# A nanobody against the helical face of DndE

This site on the DNA sulfur modification protein DndE poses a problem of mixed chemistry. Its helices expose leucine, isoleucine and methionine side chains among arginines and glutamates, so a binder must cover a greasy surface without stranding the neighboring charges away from water. All structures and binding changes described here are computed predictions, not experimental observations.

The target sequence is: MHYSKLKISSEATTRLRMLKQRTGLTPNLLCRIALMMSLEEGPLGNIPLPNEDGSEFNAYTLTGENTDLFFSLLRYVEDNHEEPLENKVLLDRMRGHIHRGVGAMSVRHKSPENLISNI

The starting nanobody is: EVQLVESGGGLVQPGGSLRLSCAASGFIDNIIVNGWFRQAPGQEREFVALILVLSGFIDYEDSAKGRFTISRDNAKNTVYLQMNSLKPEDTGVYFCAALALGSFQDPVYIYWGQGTQVTVSS

The predicted pose of the binder on its target:
């Protein structure tokens, strides 16, 4: 599987900026982490795909030499056993997984102890 | 609230090998990624390798592929970097990193060790 570029959502782009500030990790590395975290969670299902109004990533820097591995994982995770996944669909699912993974990394965890200590 | 302690650095000749270790302690249950970064004097910290705790997915920067191996011992909460075929350009301070899902105020947090010096010289 070959692709040249991938645009992510505007929301994912905003969250990546904040994650970079917090962690010091590059957006490309954060996207790869986010993609794998989301693939570990399972298929996207019927979730509406996010927009393409955010950052654009070069295939060389985003997936690099691991492009075939990521697409094999995408096929495995997204396989519904009914229809073969076309390359366009796999790219849209990669965008969706990055969006979901970046969101998961940005969600705050609330704890009763933290709420009590703030009083 | 995670402490990371690196060990295994040292002086080695080109072509040699070193094995770095990083022991994690404290509130380690929320760690999702372990990684190794390196820093030469006057340069920014550069990515070397990472491993996702749950899946075992591994990612390397290009110059490390085929020479370095990251691994994790889940029972000991220890991550390793086996470095083979070392080159002078691998010289730097190697830092262990842990990326953790955050608490109430911070959704993701990164912890750094103090670093261990690796010097490759003829």
């Amino acid at each position: 599987m070959h692709y040249s570029k991938l645009k992510i959502s505007s929301e994912a782009t905003t969250r990546l900026r904040m994650l970079k500030q917090r962690t010091g990790l590059t957006p490309n590395l954060l996207c790869r982490i986010a993609l794998m975290m989301s693939l570990e969670e399972g298929p996207l299902g019927n979730i509406p795909l996010p927009n393409e109004d955010g950052s654009e990533f070069n295939a060389y820097t985003l997936t690099g030499e691991n492009t075939d591995l990521f697409f094999s994982l995408l096929r495995y995770v997204e396989d519904n056993h009914e229809e073969p996944l076309e390359n366009k669909v796999l790219l849209d699912r990669m965008r969706g997984h990055i969006h979901r993974g970046v969101g998961a990394m940005s969600v705050r965890h609330k704890s009763p102890e933290n709420l009590i200590s703030n009083i | 609230e995670v402490q990371l302690v690196e060990s295994g650095g040292g002086l080695v000749q080109p072509g040699g090998s070193l094995r770095l270790s990083c022991a994690a302690s404290g509130f380690i249950d929320n760690i999702i990624v372990n990684g190794w970064f390196r820093q030469a004097p006057g340069q920014e910290r550069e990515f070397v390798a990472l491993i996702l705790v749950l899946s075992g997915f591994i990612d390397y920067e290009d110059s490390a592929k085929g020479r370095f191996t990251i691994s994790r011992d889940n029972a000991k909460n220890t991550v390793y970097l086996q470095m083979n075929s070392l080159k002078p350009e691998d010289t730097g301070v190697y830092f262990c990193a842990a990326l953790a899902l955050g608490s109430f105020q911070d959704p993701v947090y990164i912890y750094w060790g103090q670093g261990t010096q690796v010097t490759v010289s003829s």

Residues are numbered sequentially along each chain, not by an antibody scheme. Each design makes one change to the parent, the best design up to that point.

## The CDR3 and CDR2 loops

After binder isoleucine 110 is changed to leucine, the predicted affinity for the target is lower. Both isomers rest against target Thr23 and Leu25 from the end of CDR3. Since the partners are the same, the difference may lie in shape, with isoleucine's branch near the backbone fitting this spot better.

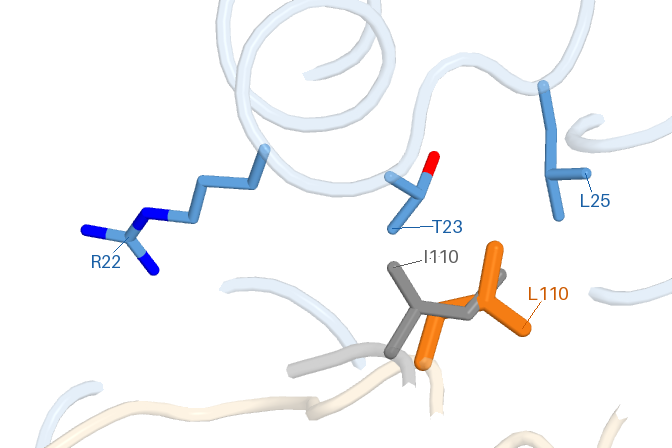
Isoleucine 110 to leucine, with the old side chain in gray, the new one in orange, and target Arg22, Thr23 and Leu25 in blue. Only one of the repeated predictions is pictured each time, with dashes for its possible hydrogen bonds; the text follows the consensus of the predictions, so the two can differ.

When leucine 52 to isoleucine is introduced into the parent's CDR2, modelled binding is weakened. Either side chain meets target Met36, so no lost partner explains the result. Moving the branch point probably makes the packing less snug, and leucine stays.

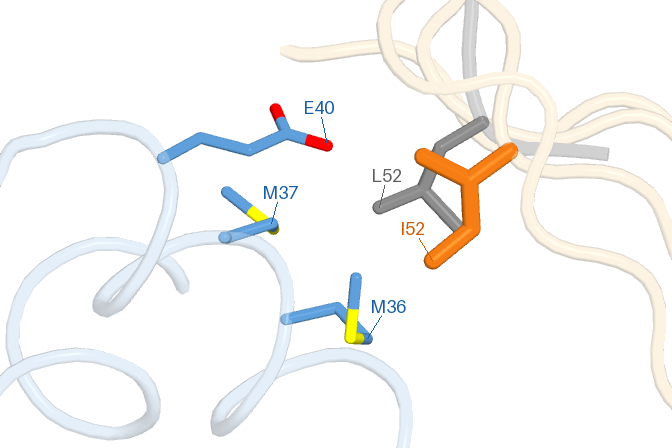
Leucine 52 to isoleucine, beside target Met36, Met37 and Glu40.

Once glutamine 105 in CDR3 is changed to aspartate, the predicted interaction is strengthened, and this design becomes the parent. Both residues only graze target Arg108, though an acid may suit that positive neighborhood. The loop also resettles: binder Val108 gains a backbone-to-backbone hydrogen bond with target Met105. In exchange, binder Leu101 and Pro107 stop packing against target His109 and Val107, respectively, and binder Asp106 loses its salt bridge to target Arg22.

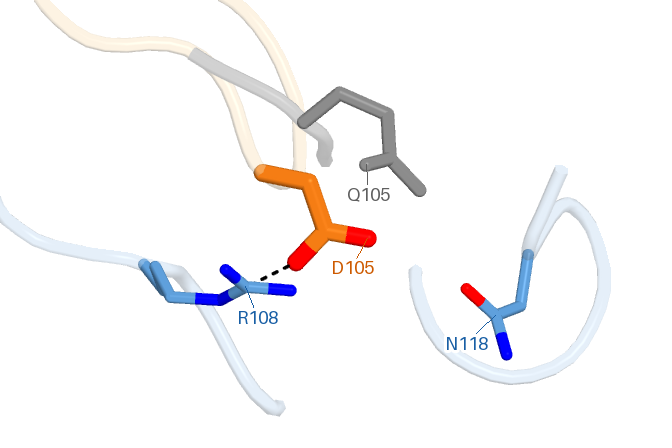
Glutamine 105 to aspartate, with target Arg108 and Asn118.

As a result of changing binder aspartate 106 to glycine, computed affinity is lost. The aspartate merely brushes target Val107, and glycine is just as lightly engaged with target Arg22, Val107 and Arg108. The cost may come from the extra flexibility that glycine gives a loop.

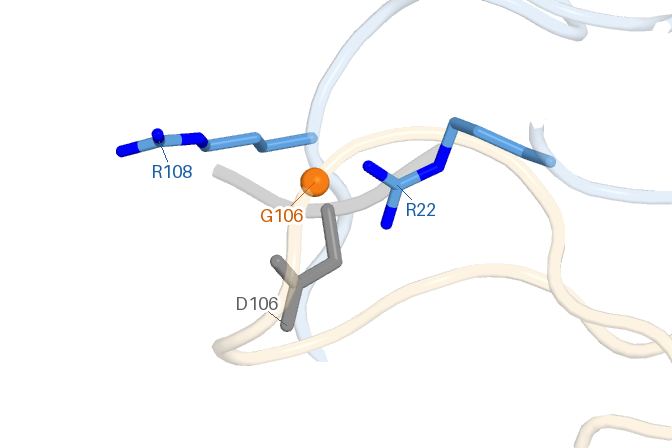
Aspartate 106 to glycine, near target Arg22 and Arg108.

## The surface around target Arg32

The aspartate 59 to tryptophan mutant is predicted to bind far less avidly than the parent. In CDR2, aspartate forms a salt bridge with target Arg32 and a hydrogen bond with target Asn66. The indole instead lies against those residues and target Thr63 and Phe70, while contacts shift elsewhere in CDR2 and CDR3. The added packing apparently cannot repay the lost polar pairing.

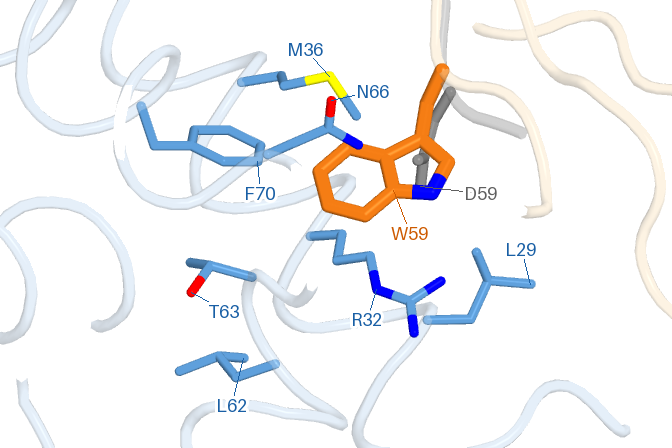
Aspartate 59 to tryptophan, among target Arg32, Thr63, Asn66 and Phe70.

If aspartate 59 to phenylalanine is introduced instead, binding is again expected to weaken sharply. This smaller ring contacts target Arg32, Met36 and Phe70 but offers the arginine no countercharge. Together, the two aromatic designs suggest that charge pairing matters more here than covered surface.

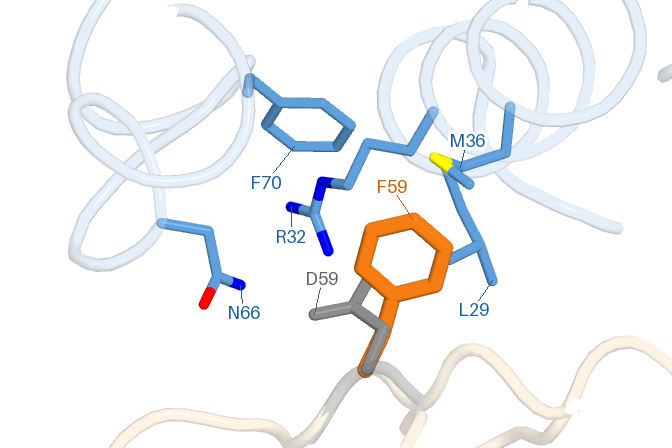
Aspartate 59 to phenylalanine, among target Arg32, Met36, Asn66 and Phe70.

## Around target Met37 and the nearby binder loops

After leucine 101 in CDR3 is changed to arginine, the predicted affinity is higher, and the change is carried forward. Leucine has no lasting partner in the parent, whereas arginine just reaches target Met37, Ala104 and His109. In CDR2, Leu52 gains packing against target Glu40, and Phe57 against target Leu73. The benefit may therefore be partly indirect, or reflect a polar side chain's better fit to an exposed position.

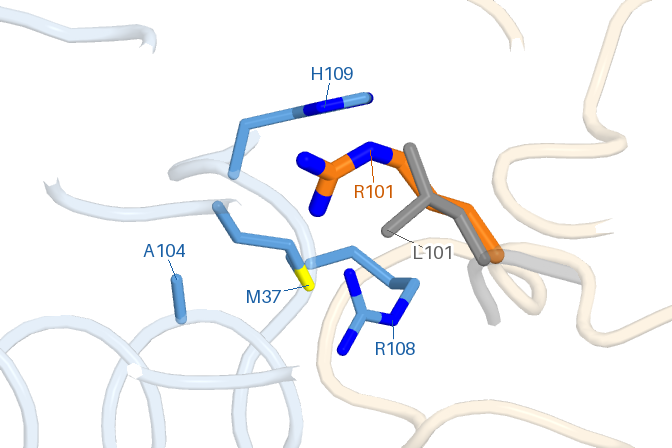
Leucine 101 to arginine, with target Met37, Ala104, Arg108 and His109.

When leucine 52 to serine is introduced into this new parent, predicted binding is weakened. Leucine covers target Met36, Met37 and Glu40, while serine offers only a hydrogen bond to Glu40. Binder Phe57 also shifts from target Leu73 toward Asn66. Taken with the isoleucine design, this implies that the methionines favor both leucine's nonpolar bulk and its shape.

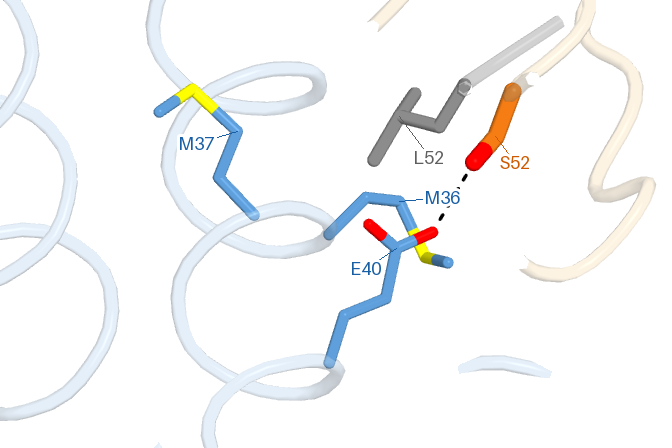
Leucine 52 to serine, beside target Met36, Met37 and Glu40.

Once aspartate 29 in CDR1 is changed to serine, the modelled interaction is about as strong as in the parent. Neither residue holds a contact with the target. Elsewhere, a salt bridge appears between binder Lys65 and target Glu65 without evident benefit, and the change is not kept.

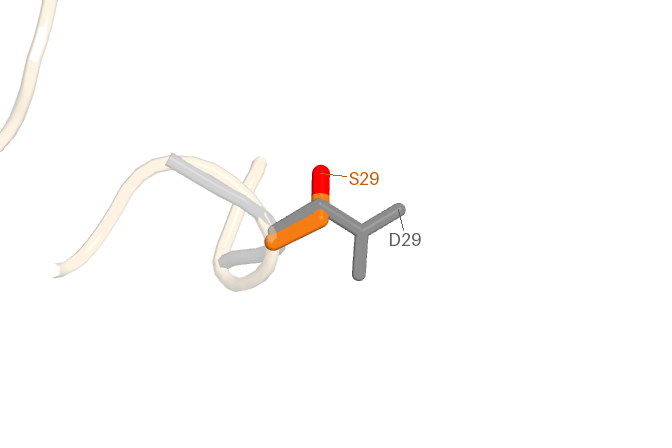
Aspartate 29 to serine, with no target residue close enough to be drawn.

As a result of changing valine 53 in CDR2 to arginine, predicted affinity is neither gained nor lost. Neither side chain settles against the target, which probably explains the tolerance, although binder Leu52 slips away from target Glu40. Valine is retained.

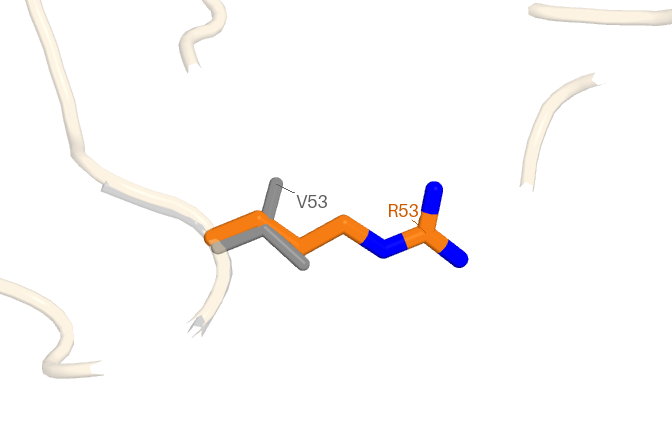
Valine 53 to arginine, with no target residue near enough to show.

## CDR3 between target Arg22 and His109

The aspartate 106 to glutamine mutant is expected to bind much as the parent does, and is set aside. Both residues skim target Ser106, Val107 and Arg108. The negative charge thus seems dispensable, supporting the idea that glycine's penalty here arises from backbone freedom.

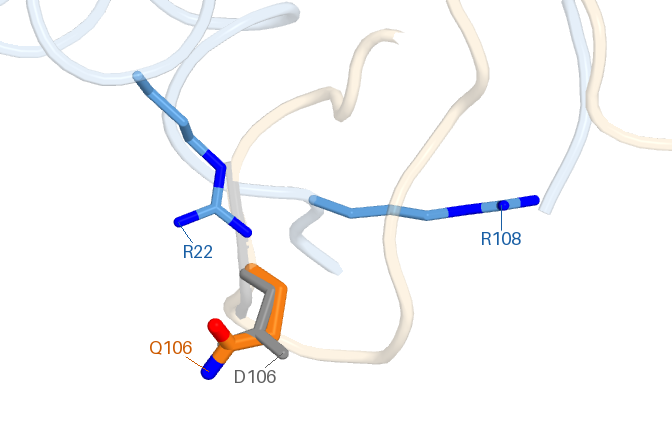
Aspartate 106 to glutamine, near target Arg22 and Arg108.

If phenylalanine 104 to arginine is introduced into the binder, binding is predicted to stay about the same. A glancing contact with target Arg108 gives way to one with target His109. The ring is retained, but it appears to be no anchor in this parent.

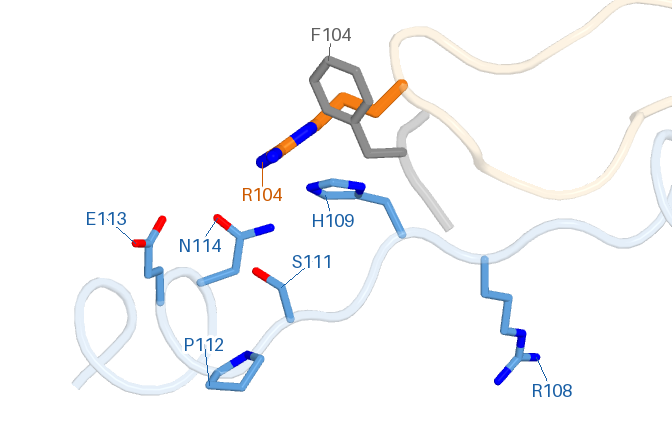
Phenylalanine 104 to arginine, with target Arg108, His109 and Ser111 through Asn114.

After binder isoleucine 110 is changed to asparagine, the computed affinity is far lower. Isoleucine sits against target Thr23 and Leu25, but the variant cannot be placed reliably on the target, so its contacts are unknown. A plausible reading is that an amide, which is costly to strip of water, cannot replace this nonpolar packing.

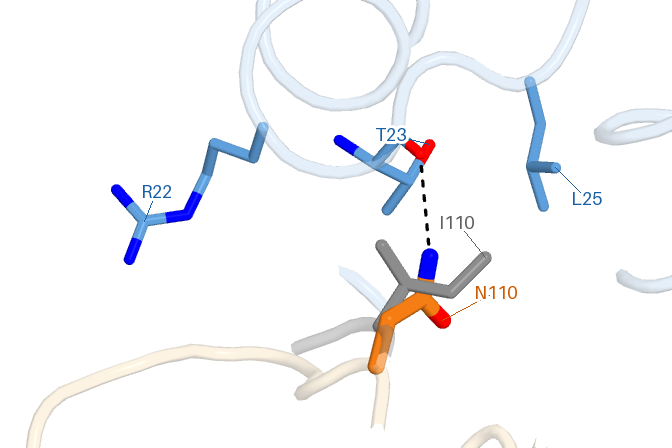
Isoleucine 110 to asparagine, with target Arg22, Thr23 and Leu25.

When glycine 102 to arginine is introduced into the parent, modelled binding is left essentially unchanged. Glycine lightly touches target Arg108, and arginine finds no stable partner. Nearby adjustments may cancel out: binder Arg101 gains a hydrogen bond to the backbone of target Ala104 and binder Leu99 meets target Leu25, while binder Pro107 leaves target Met18. Glycine stays.

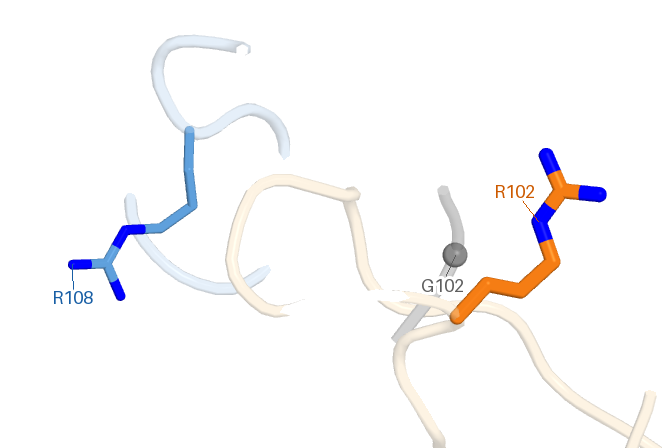
Glycine 102 to arginine, near target Arg108.

Once binder leucine 99 is changed to tyrosine, the predicted interaction is severely undermined. Leucine nestles against target Ile33, whereas the tyrosine design yields no trustworthy bound arrangement. The larger, rigid ring and its hydroxyl may not fit this nonpolar space.

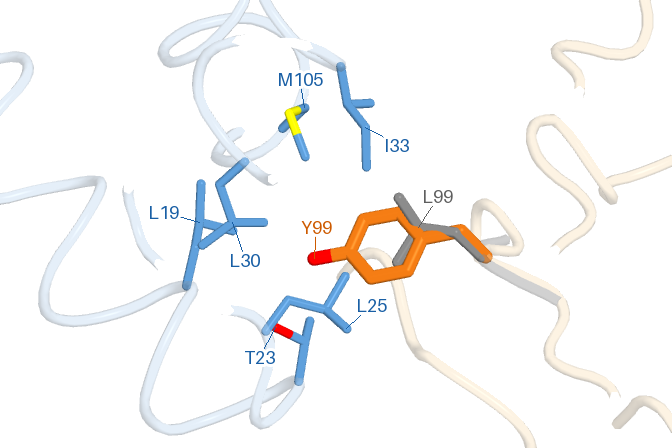
Leucine 99 to tyrosine, laid onto the parent's pose among target Leu19, Thr23, Leu25, Leu30, Ile33 and Met105.

## The acidic edge at target Glu40 and Glu41

As a result of changing leucine 54 in CDR2 to lysine, predicted affinity is gained, and the change is kept. Lysine preserves leucine's packing against target Glu40 and adds a salt bridge to target Glu41. Its hydrocarbon stem and charged tip seem well matched to this edge. Binder Phe57 also gains contact with target Leu39 and Glu40, and binder Asp59 with target Met36, while binder Leu52 releases Glu40.

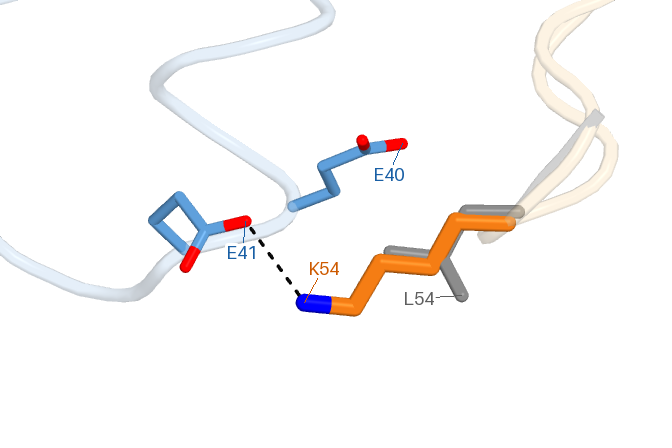
Leucine 54 to lysine, beside target Glu40 and Glu41.

## The interface as a whole

The best design combines glutamine 105 to aspartate, leucine 101 to arginine and leucine 54 to lysine. It is predicted to bind far better than the starting nanobody, and its interface is modelled with confidence.

Its sequence is: EVQLVESGGGLVQPGGSLRLSCAASGFIDNIIVNGWFRQAPGQEREFVALILVKSGFIDYEDSAKGRFTISRDNAKNTVYLQMNSLKPEDTGVYFCAALARGSFDDPVYIYWGQGTQVTVSS

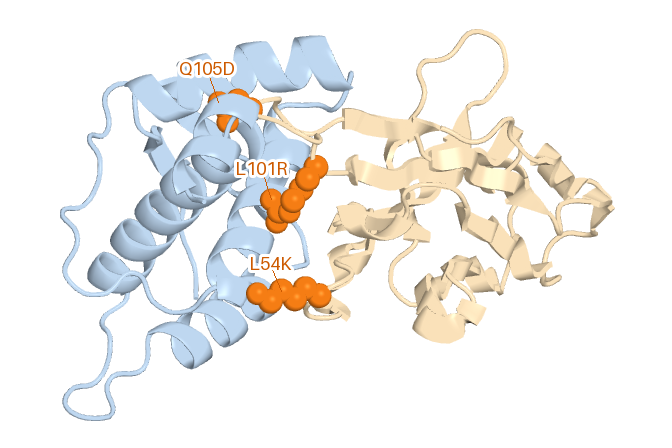
The final complex, with the target in pale blue, the binder in pale orange, and the changed side chains Lys54, Arg101 and Asp105 as orange spheres.

The predictions favor a closely fitted aliphatic core: binder Leu52 on target Met36 and Met37, Leu99 on target Ile33, and Ile110 on target Thr23 and Leu25. Binder Phe37, Phe47 and Phe57 extend this nonpolar surface, and Val108 pairs its backbone with target Met105, although no design tests these residues.

Around the core, they favor complementary charges, with an acid at binder position 59 for target Arg32 and a lysine at 54 for target Glu41. In CDR3 they prefer Arg101, which in the final model rests on target His109 despite the like charge of nearby target Arg108, and Asp105, which hydrogen-bonds to the backbone of target Lys110 and Ser111.

The changes tried at binder positions 29, 53, 102 and 104 make little predicted difference. What the predictions disfavor is an aromatic ring at 59 or 99, a polar residue or even a differently branched isomer at 52 or 110, and glycine at 106.